# Mutating a nanobody against a helix-turn-helix regulator

The target is a helix-turn-helix transcriptional regulator from Gammaproteobacteria.

Target sequence: MGKITQGEALRKLRVEVLGLKQDEYAKLVSVSRKTLSDVENNRGNYSADIINKIFKPFGLQTGLVPISKSLIASLFS

Starting nanobody, numbered sequentially along the chain: QVQLQESGGGLVQAGSSLRLACAATGSFLSIYAMGWYRQAPGKQRGMVAIILDDGSAAYADSVKGRFTISRDNAKNTVYLQMNSLKPEDTATYYCHALVQYRRGGLWALGYYWGQGTQVTVSS

A model of the two together, with the target as the first chain:
């Protein structure tokens, strides 16, 4: 029962759900093949824009989640 | 909850053109991706072309320059224009869609396949 990384999840989605090679997927989401490979292999840090492009075919995007619910309550008081 | 209906297959001569269509119907919120995959006897199913809701597309190397994918978001329909057909293009062509739908107050993703349409290209 292991958790998988974001990069491992991306590779599974690309291969198992869509059946695309890395160069095909990279073209589909408008990133370089190197960038896609780096994200799949957990190399480096990427902007929210890059992550949003890469996961767009699955309707996913980056978002903010609160660290604590009391913080959110104080922002709207 | 989503049905994909393909049309446009048939038997044609090499060098001819065909246009496949696939309409999505049912209960869904949006369709993130639509595409065409094909499978010939004794081979694995493989991607031919896929297109996102913003029009971004990718193609298998074997069909680049000959096939064009397009979609009509208002009709939830994807098209595959197949030009300069070769006997090697003979296969069952399957429509595929990646769909967002509501499930129990939450959002879910599903992927769906059509029943397939036969394309046969004689030499």
């Amino acid at each position: 029962m292991g958790k998988i990384t974001q990069g491992e999840a991306l590779r599974k989605l690309r291969v198992e759900v869509l059946g695309l090679k890395q160069d095909e997927y990279a073209k589909l989401v408008s990133v370089s093949r190197k960038t896609l490979s780096d994200v799949e292999n957990n190399r480096g840090n990427y902007s929210a824009d890059i992550i949003n492009k890469i996961f767009k075919p699955f309707g996913l995007q980056t978002g903010l989640v609160p660290i604590s619910k009391s913080l959110i309550a104080s922002l709207f008081s | 909850q989503v049905q994909l209906q393909e049309s446009g297959g048939g038997l044609v001569q090499a060098g001819s053109s065909l246009r496949l269509a696939c309409a999505a119907t049912g209960s869904f919120l949006s369709i993130y991706a639509m595409g065409w995959y094909r499978q010939a006897p004794g081979k694995q199913r493989g991607m031919v072309a896929i297109i996102l809701d913003d029009g971004s597309a990718a193609y298998a190397d074997s069909v680049k320059g000959r096939f064009t994918i397009s979609r009509d978001n208002a009709k939830n329909t994807v098209y595959l224009q197949m030009n300069s057909l070769k006997p090697e293009d003979t296969a069952t062509y399957y429509c595929h869609a990646l769909v967002q739908y509501r499930r129990g107050g939450l959002w879910a993703l599903g992927y769906y396949w059509g029943q397939g349409t036969q394309v046969t290209v004689s030499s």

All structures and binding effects described here are inferred by computation, not observed in experiments.

## A to L at position 58

Judged against the starting design, the predicted effect of A to L at position 58 is a reduction in binding. This CDR2 alanine rests against the target's L28, and with leucine the nanobody has no reliable modeled placement. The spot may be too tight for a larger side chain.

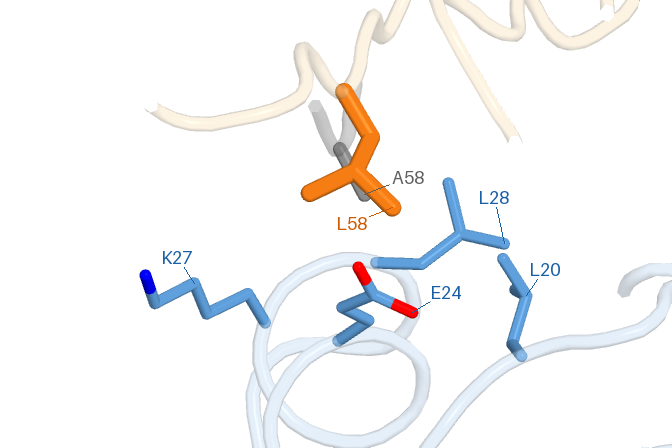
A to L at position 58 near the target's L20, E24, K27 and L28, with the old side chain gray, the new one orange and target residues blue. Throughout, dashed lines are the polar contacts of just the one model drawn; the description keeps to bonds found in a majority of the models.

## L to V at position 52

Changing L to V at position 52 seems, in the prediction, to hurt binding. The CDR2 leucine lies against the target's L28 and P57, whereas the valine candidate cannot be docked with confidence. Valine is also hydrophobic but is one carbon smaller, perhaps too little to fill the space.

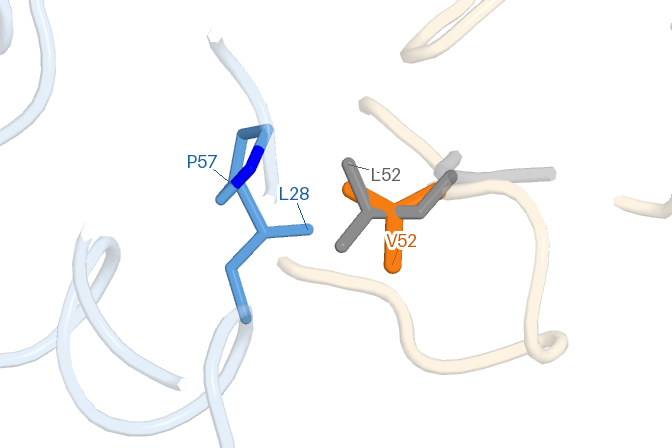
L to V at position 52, with the target's L28 and P57.

## D to Y at position 53

This candidate models D to Y at position 53, which appears to impair binding. The CDR2 aspartate only grazes the target's K56, and tyrosine keeps no consistent contact with the target. Losing a negative charge near a lysine might matter, but so faint a contact explains little.

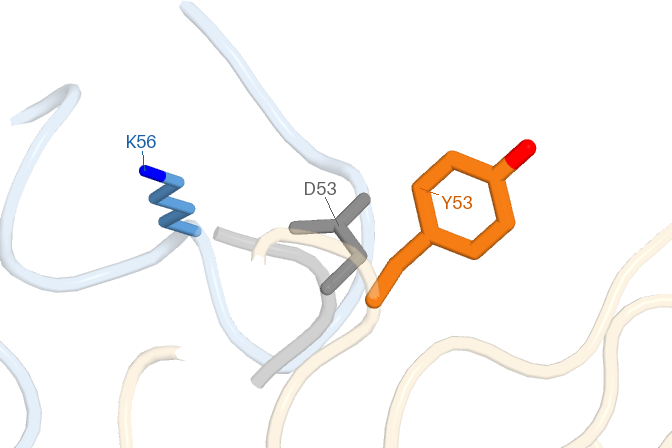
D to Y at position 53, with the target's K56.

## A to G at position 33

For A to G at position 33, the computed call is worse. The alanine, in CDR1, just brushes the target's P57, and the glycine version yields no dependable complex. Glycine removes a methyl group and frees the backbone, either of which could unsettle the loop.

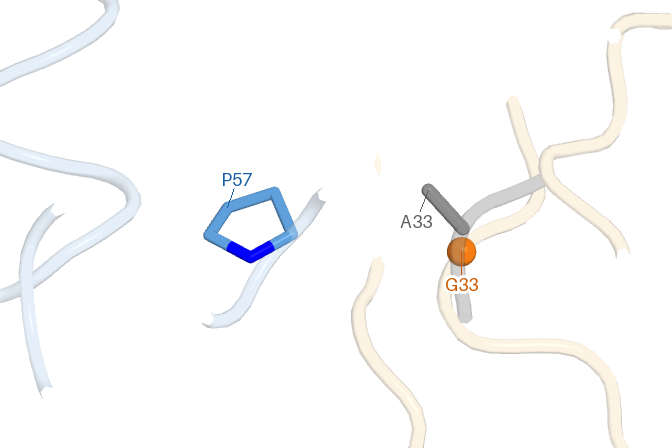
A to G at position 33, with the target's P57.

## L to W at position 98

The mutation L to W at position 98 weakens predicted affinity. This CDR3 leucine sits against the target's F58. Pairing that phenylalanine with another aromatic ring sounds reasonable, but the modeled binding mode becomes uncertain, possibly because tryptophan is too bulky. The starting design remains the current lead.

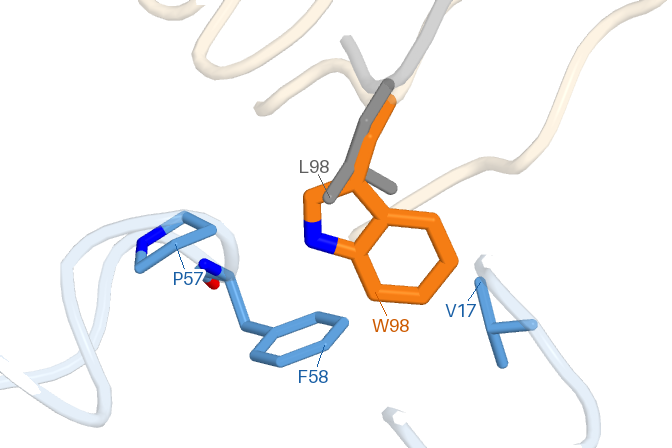
L to W at position 98, with the target's V17, P57 and F58.

## S to N at position 56

With S to N at position 56, affinity is expected to increase. The CDR2 serine hardly reaches the target's L28, while asparagine hydrogen-bonds to the target's S30. Its longer polar side chain probably bridges a gap that serine cannot.

Nearby, the nanobody's A58 gains contact with the target's E24 and K27. The target's L18 picks up the nanobody's L98, while the nanobody's I50 lets go of both L18 and L20. This candidate becomes the current lead.

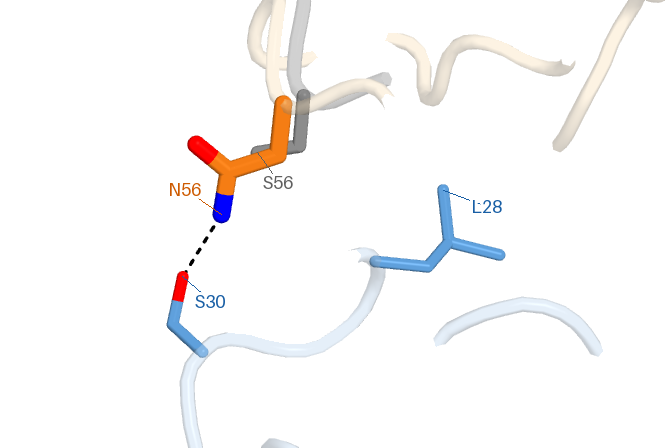
S to N at position 56, with the target's L28 and S30.

## N to D at position 56

Against the current lead, the predicted effect of N to D at position 56 is weaker binding. The hydrogen bond to the target's S30 gives way to glancing contact with L28 and S30. The nanobody's D53 loses a salt bridge it has in the lead to the target's K56, and its A58 leaves the target's E24 and K27, although its I50 regains the target's L18.

Aspartate has nearly the shape of asparagine, but it is charged and its side chain cannot donate a hydrogen bond. The site therefore seems to favor the neutral amide, which stays.

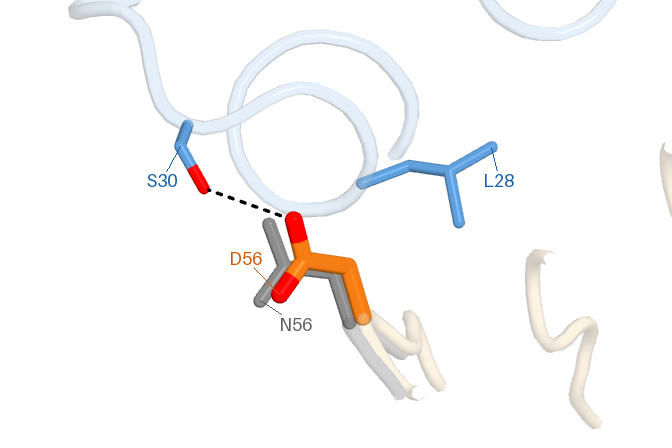
N to D at position 56, with the target's L28 and S30.

## L to Y at position 52

In the model, L to Y at position 52 seems to hurt binding severely. Leucine fits against the target's L28 and P57, but tyrosine leaves no trustworthy arrangement of the two proteins. A rigid ring with a polar tip is probably too much for this hydrophobic spot.

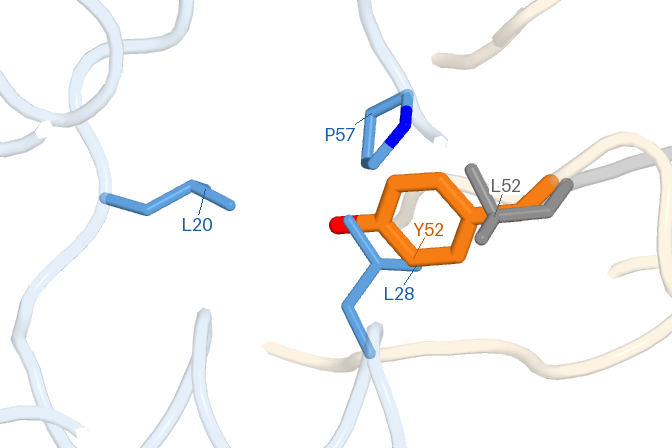
L to Y at position 52, laid onto the earlier design's pose, with the target's L20, L28 and P57.

## L to I at position 52

Here the modeled mutation is L to I at position 52, and it appears to enhance binding. Isoleucine keeps leucine's contacts with the target's L28 and P57. The nanobody's I50 returns to the target's L18, and its D54 trades a salt bridge with the target's K56 for a packing contact.

Isoleucine matches leucine in size but branches nearer the backbone, which may suit the packing in this design, though the contacts give no clear cause. The current lead now carries I52.

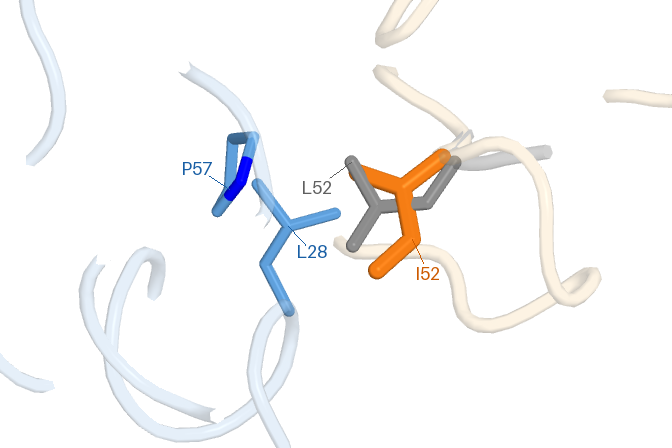
L to I at position 52, with the target's L28 and P57.

## L to I at position 98

The computed verdict on L to I at position 98 is better. Both side chains meet the target's L18 and F58, and the nanobody's Y111 now reaches that phenylalanine too. Considering the earlier tryptophan, a modest change of shape seems to suit this site more than added bulk. I98 joins the current lead.

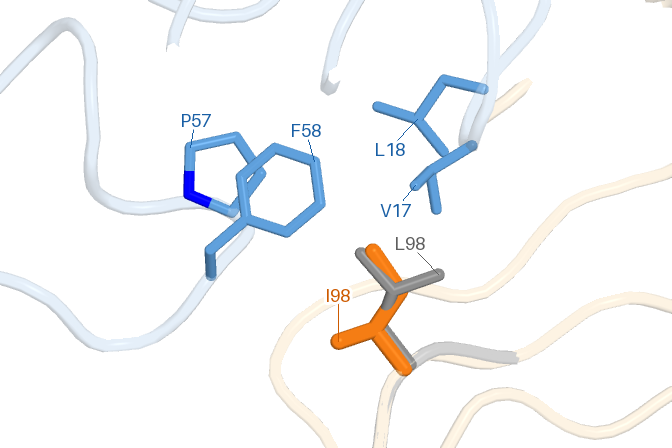
L to I at position 98, with the target's V17, L18, P57 and F58.

## Y to F at position 32 and Y to Q at position 111

Together, Y to F at position 32 and Y to Q at position 111 improve predicted affinity. In CDR1, tyrosine covers the target's P57, F58 and G59, and phenylalanine, lacking the hydroxyl, keeps F58 and G59. In CDR3, Y111 leans on the target's V17 and F58, while the smaller, polar glutamine only skims V17.

The nanobody's A33 now nestles against the target's P57 and forms a backbone-to-backbone hydrogen bond with it, and its I50 recovers the target's L20. A closer seating of CDR1 could explain the gain, but neither mutation is tested alone, so neither can take the credit. Both enter the current lead.

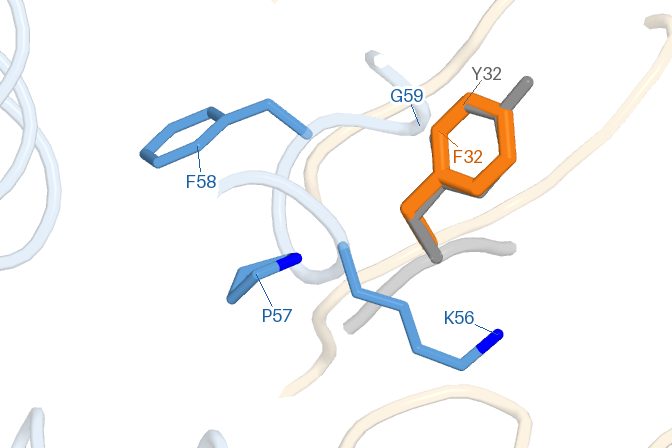
Y to F at position 32, with the target's K56, P57, F58 and G59.

## N to F at position 56

If N is changed to F at position 56, predicted affinity falls sharply. In the current lead, asparagine hydrogen-bonds to the target's S30 and to the backbone of its K27 and L28. Phenylalanine is larger and can make none of these bonds, which may be why no credible complex emerges.

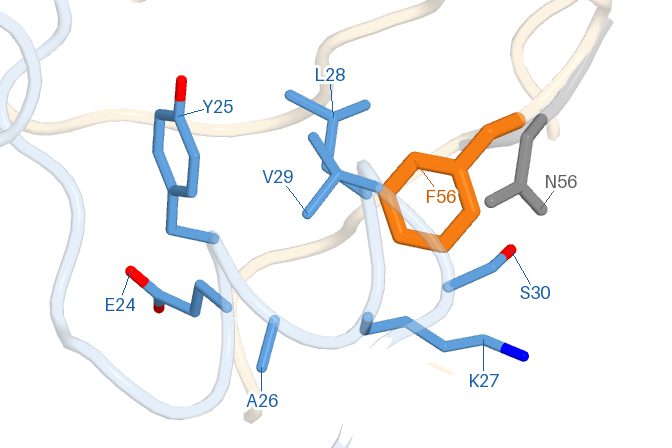
N to F at position 56, laid onto the earlier design's pose, with target residues E24 through S30.

## F to L at position 32

Relative to the current lead, the modeled effect of F to L at position 32 is a loss in binding. Leucine keeps the target's F58 and G59 and adds P57. However, the nanobody's A33 loses both its packing and its backbone hydrogen bond with that proline, and its I52 loses the target's K56. The flat ring may seat CDR1 better, so a new contact at the mutated residue need not mean an overall gain.

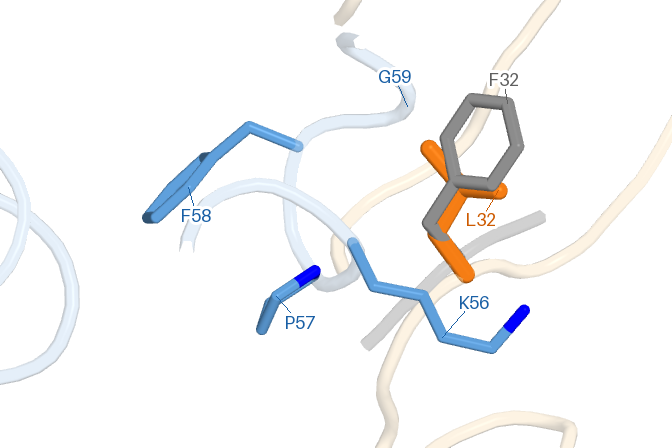
F to L at position 32, with the target's K56, P57, F58 and G59.

## I to W at position 52

The prediction suggests that I to W at position 52 does great harm to binding. Isoleucine is tucked against the target's L28, K56 and P57, while the tryptophan candidate finds no convincing position on the target. As with tyrosine, the likely problem is a large ring in a confined space.

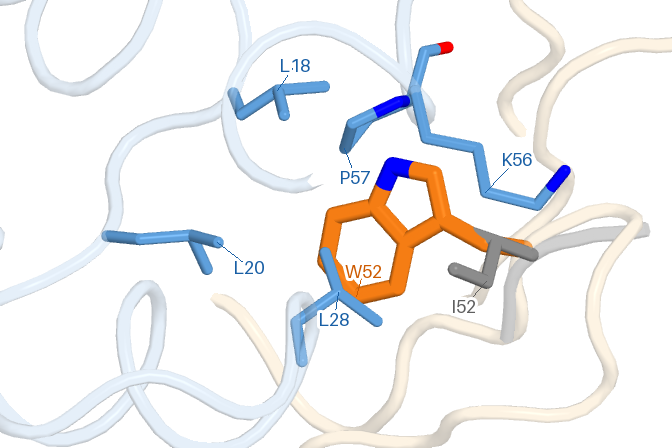
I to W at position 52, laid onto the earlier design's pose, with the target's L18, L20, L28, K56 and P57.

## L to I at position 109

Modeling L to I at position 109 appears to leave binding unaffected. The CDR3 leucine rests on the target's L60, whereas isoleucine makes only light contact with its F58, G59 and L60. This packing probably contributes little, and the current lead keeps leucine.

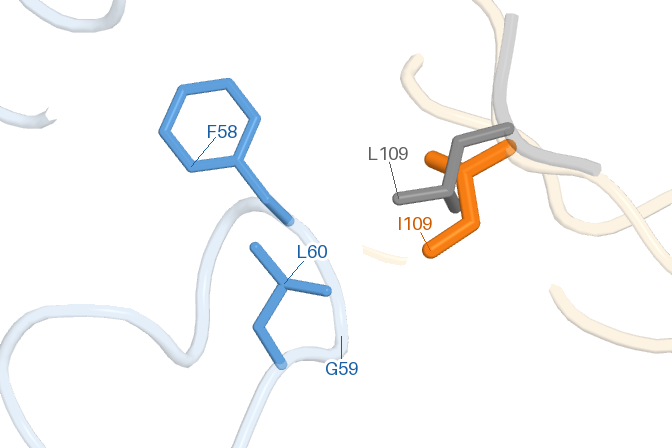
L to I at position 109, with the target's F58, G59 and L60.

## A to D at position 33 and I to W at position 98

For A to D at position 33 combined with I to W at position 98, the computed call is far worse. Aspartate retains alanine's packing and backbone hydrogen bond with the target's P57. Tryptophan keeps the target's F58, adds a hydrogen bond to its backbone, and exchanges the target's L18 for V17.

These contacts do not explain so large a drop. A charge beside a nonpolar proline could be costly, and tryptophan has already fared poorly in the starting design, but the two effects cannot be separated here.

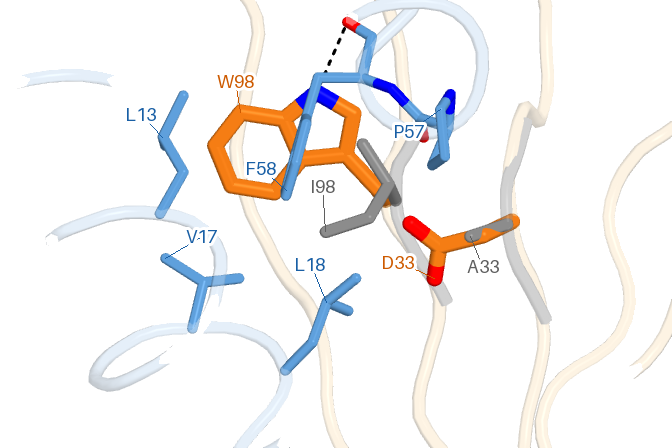
A to D at position 33 and I to W at position 98, with the target's L13, V17, L18, P57 and F58.

## Y to A at position 59

The mutation Y to A at position 59 leaves predicted affinity much as it is. Both versions of this CDR2 residue have only marginal contact with the target's E24, so the ring seems to add little to the interface. The current lead keeps tyrosine.

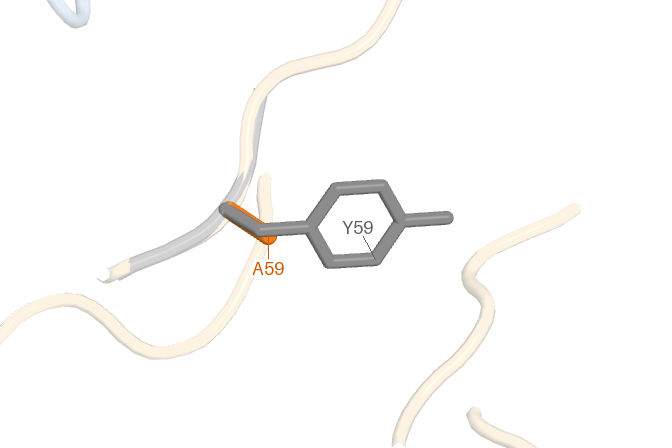
Y to A at position 59, with no target residue close enough to be drawn.

## I to L at position 52

On reverting I to L at position 52, affinity is expected to stay about the same. Leucine meets the same target residues, L28, K56 and P57, though the nanobody's A58 loses the target's E24. Isoleucine's earlier advantage does not show here, so it may depend on the surrounding sequence. The current lead retains I52.

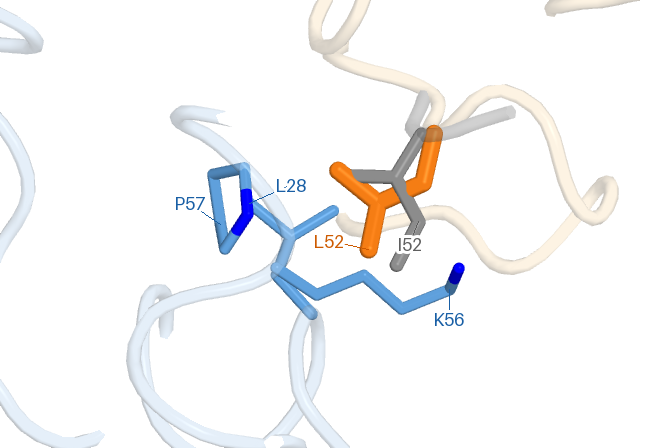
I to L at position 52, with the target's L28, K56 and P57.

## D to Y at position 53

Judged against the current lead, the predicted effect of D to Y at position 53 is neutral. Aspartate's salt bridge to the target's K56 is replaced by tyrosine lying against that lysine, and the nanobody's D54 takes up a salt bridge instead. The nanobody's D54 also gives up its packing with the lysine, its A33 loses the backbone bond to the target's P57, and its A58 loses the target's E24.

The neighboring aspartate may be compensating, which could explain why a mutation unfavorable in the starting design is tolerated here. D53 stays.

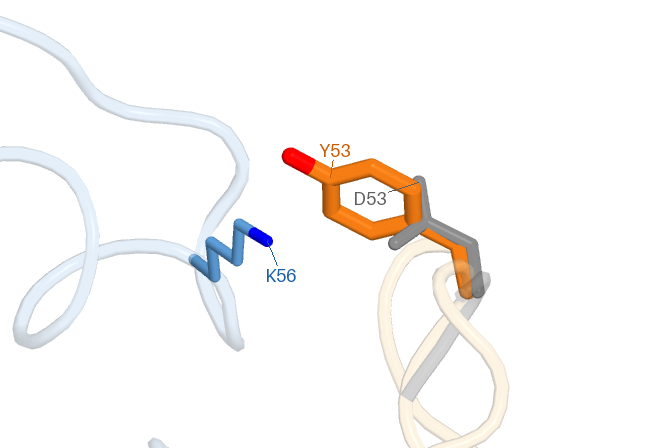
D to Y at position 53, with the target's K56.

## The final design

The best design overall carries Y to F at position 32, L to I at position 52, S to N at position 56, L to I at position 98 and Y to Q at position 111. It is predicted to bind far better than the starting nanobody, with a confidently modeled interface.

Final sequence: QVQLQESGGGLVQAGSSLRLACAATGSFLSIFAMGWYRQAPGKQRGMVAIIIDDGNAAYADSVKGRFTISRDNAKNTVYLQMNSLKPEDTATYYCHAIVQYRRGGLWALGQYWGQGTQVTVSS

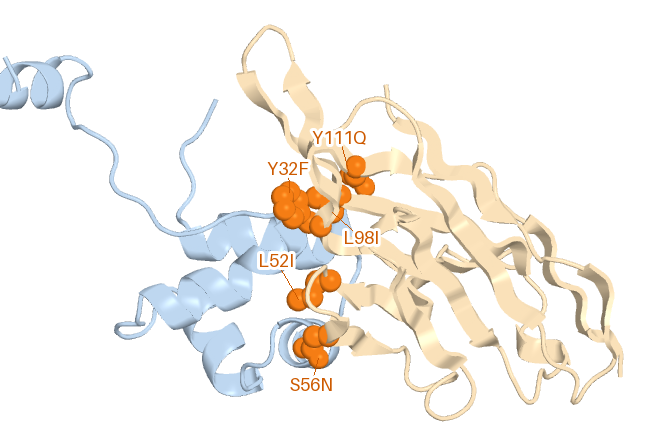
The whole final complex, with the target pale blue, the nanobody pale orange and the side chains that differ from the start shown as orange spheres.

## What this target wants from a binder

The predictions favor medium-sized aliphatic side chains over the target's hydrophobic patch of L18, L20, L28, P57 and F58. That means isoleucine or leucine at nanobody position 52 and isoleucine at 98. The nanobody's Y37, M47 and I50 also cover this patch, with Y37 hydrogen-bonding to the backbone of the target's L18, but their alternatives are untested.

Around the patch, the predictions favor phenylalanine over leucine at nanobody position 32, beside the target's F58 and G59, and alanine at 33 and 58, where the proteins come close. Position 56 does best with asparagine, whose neutral amide reaches the target's S30 and nearby backbone. An aspartate at 53 or 54 can pair with the target's K56. Positions 59 and 109 tolerate the substitutions tried, and 111 need not be aromatic when F32 is present.

The predictions argue against valine or large rings at nanobody position 52, tryptophan at 98, leucine at 58, glycine at 33, and aspartate or phenylalanine at 56. Overall, they favor a close fit and well-placed hydrogen bonds over added bulk.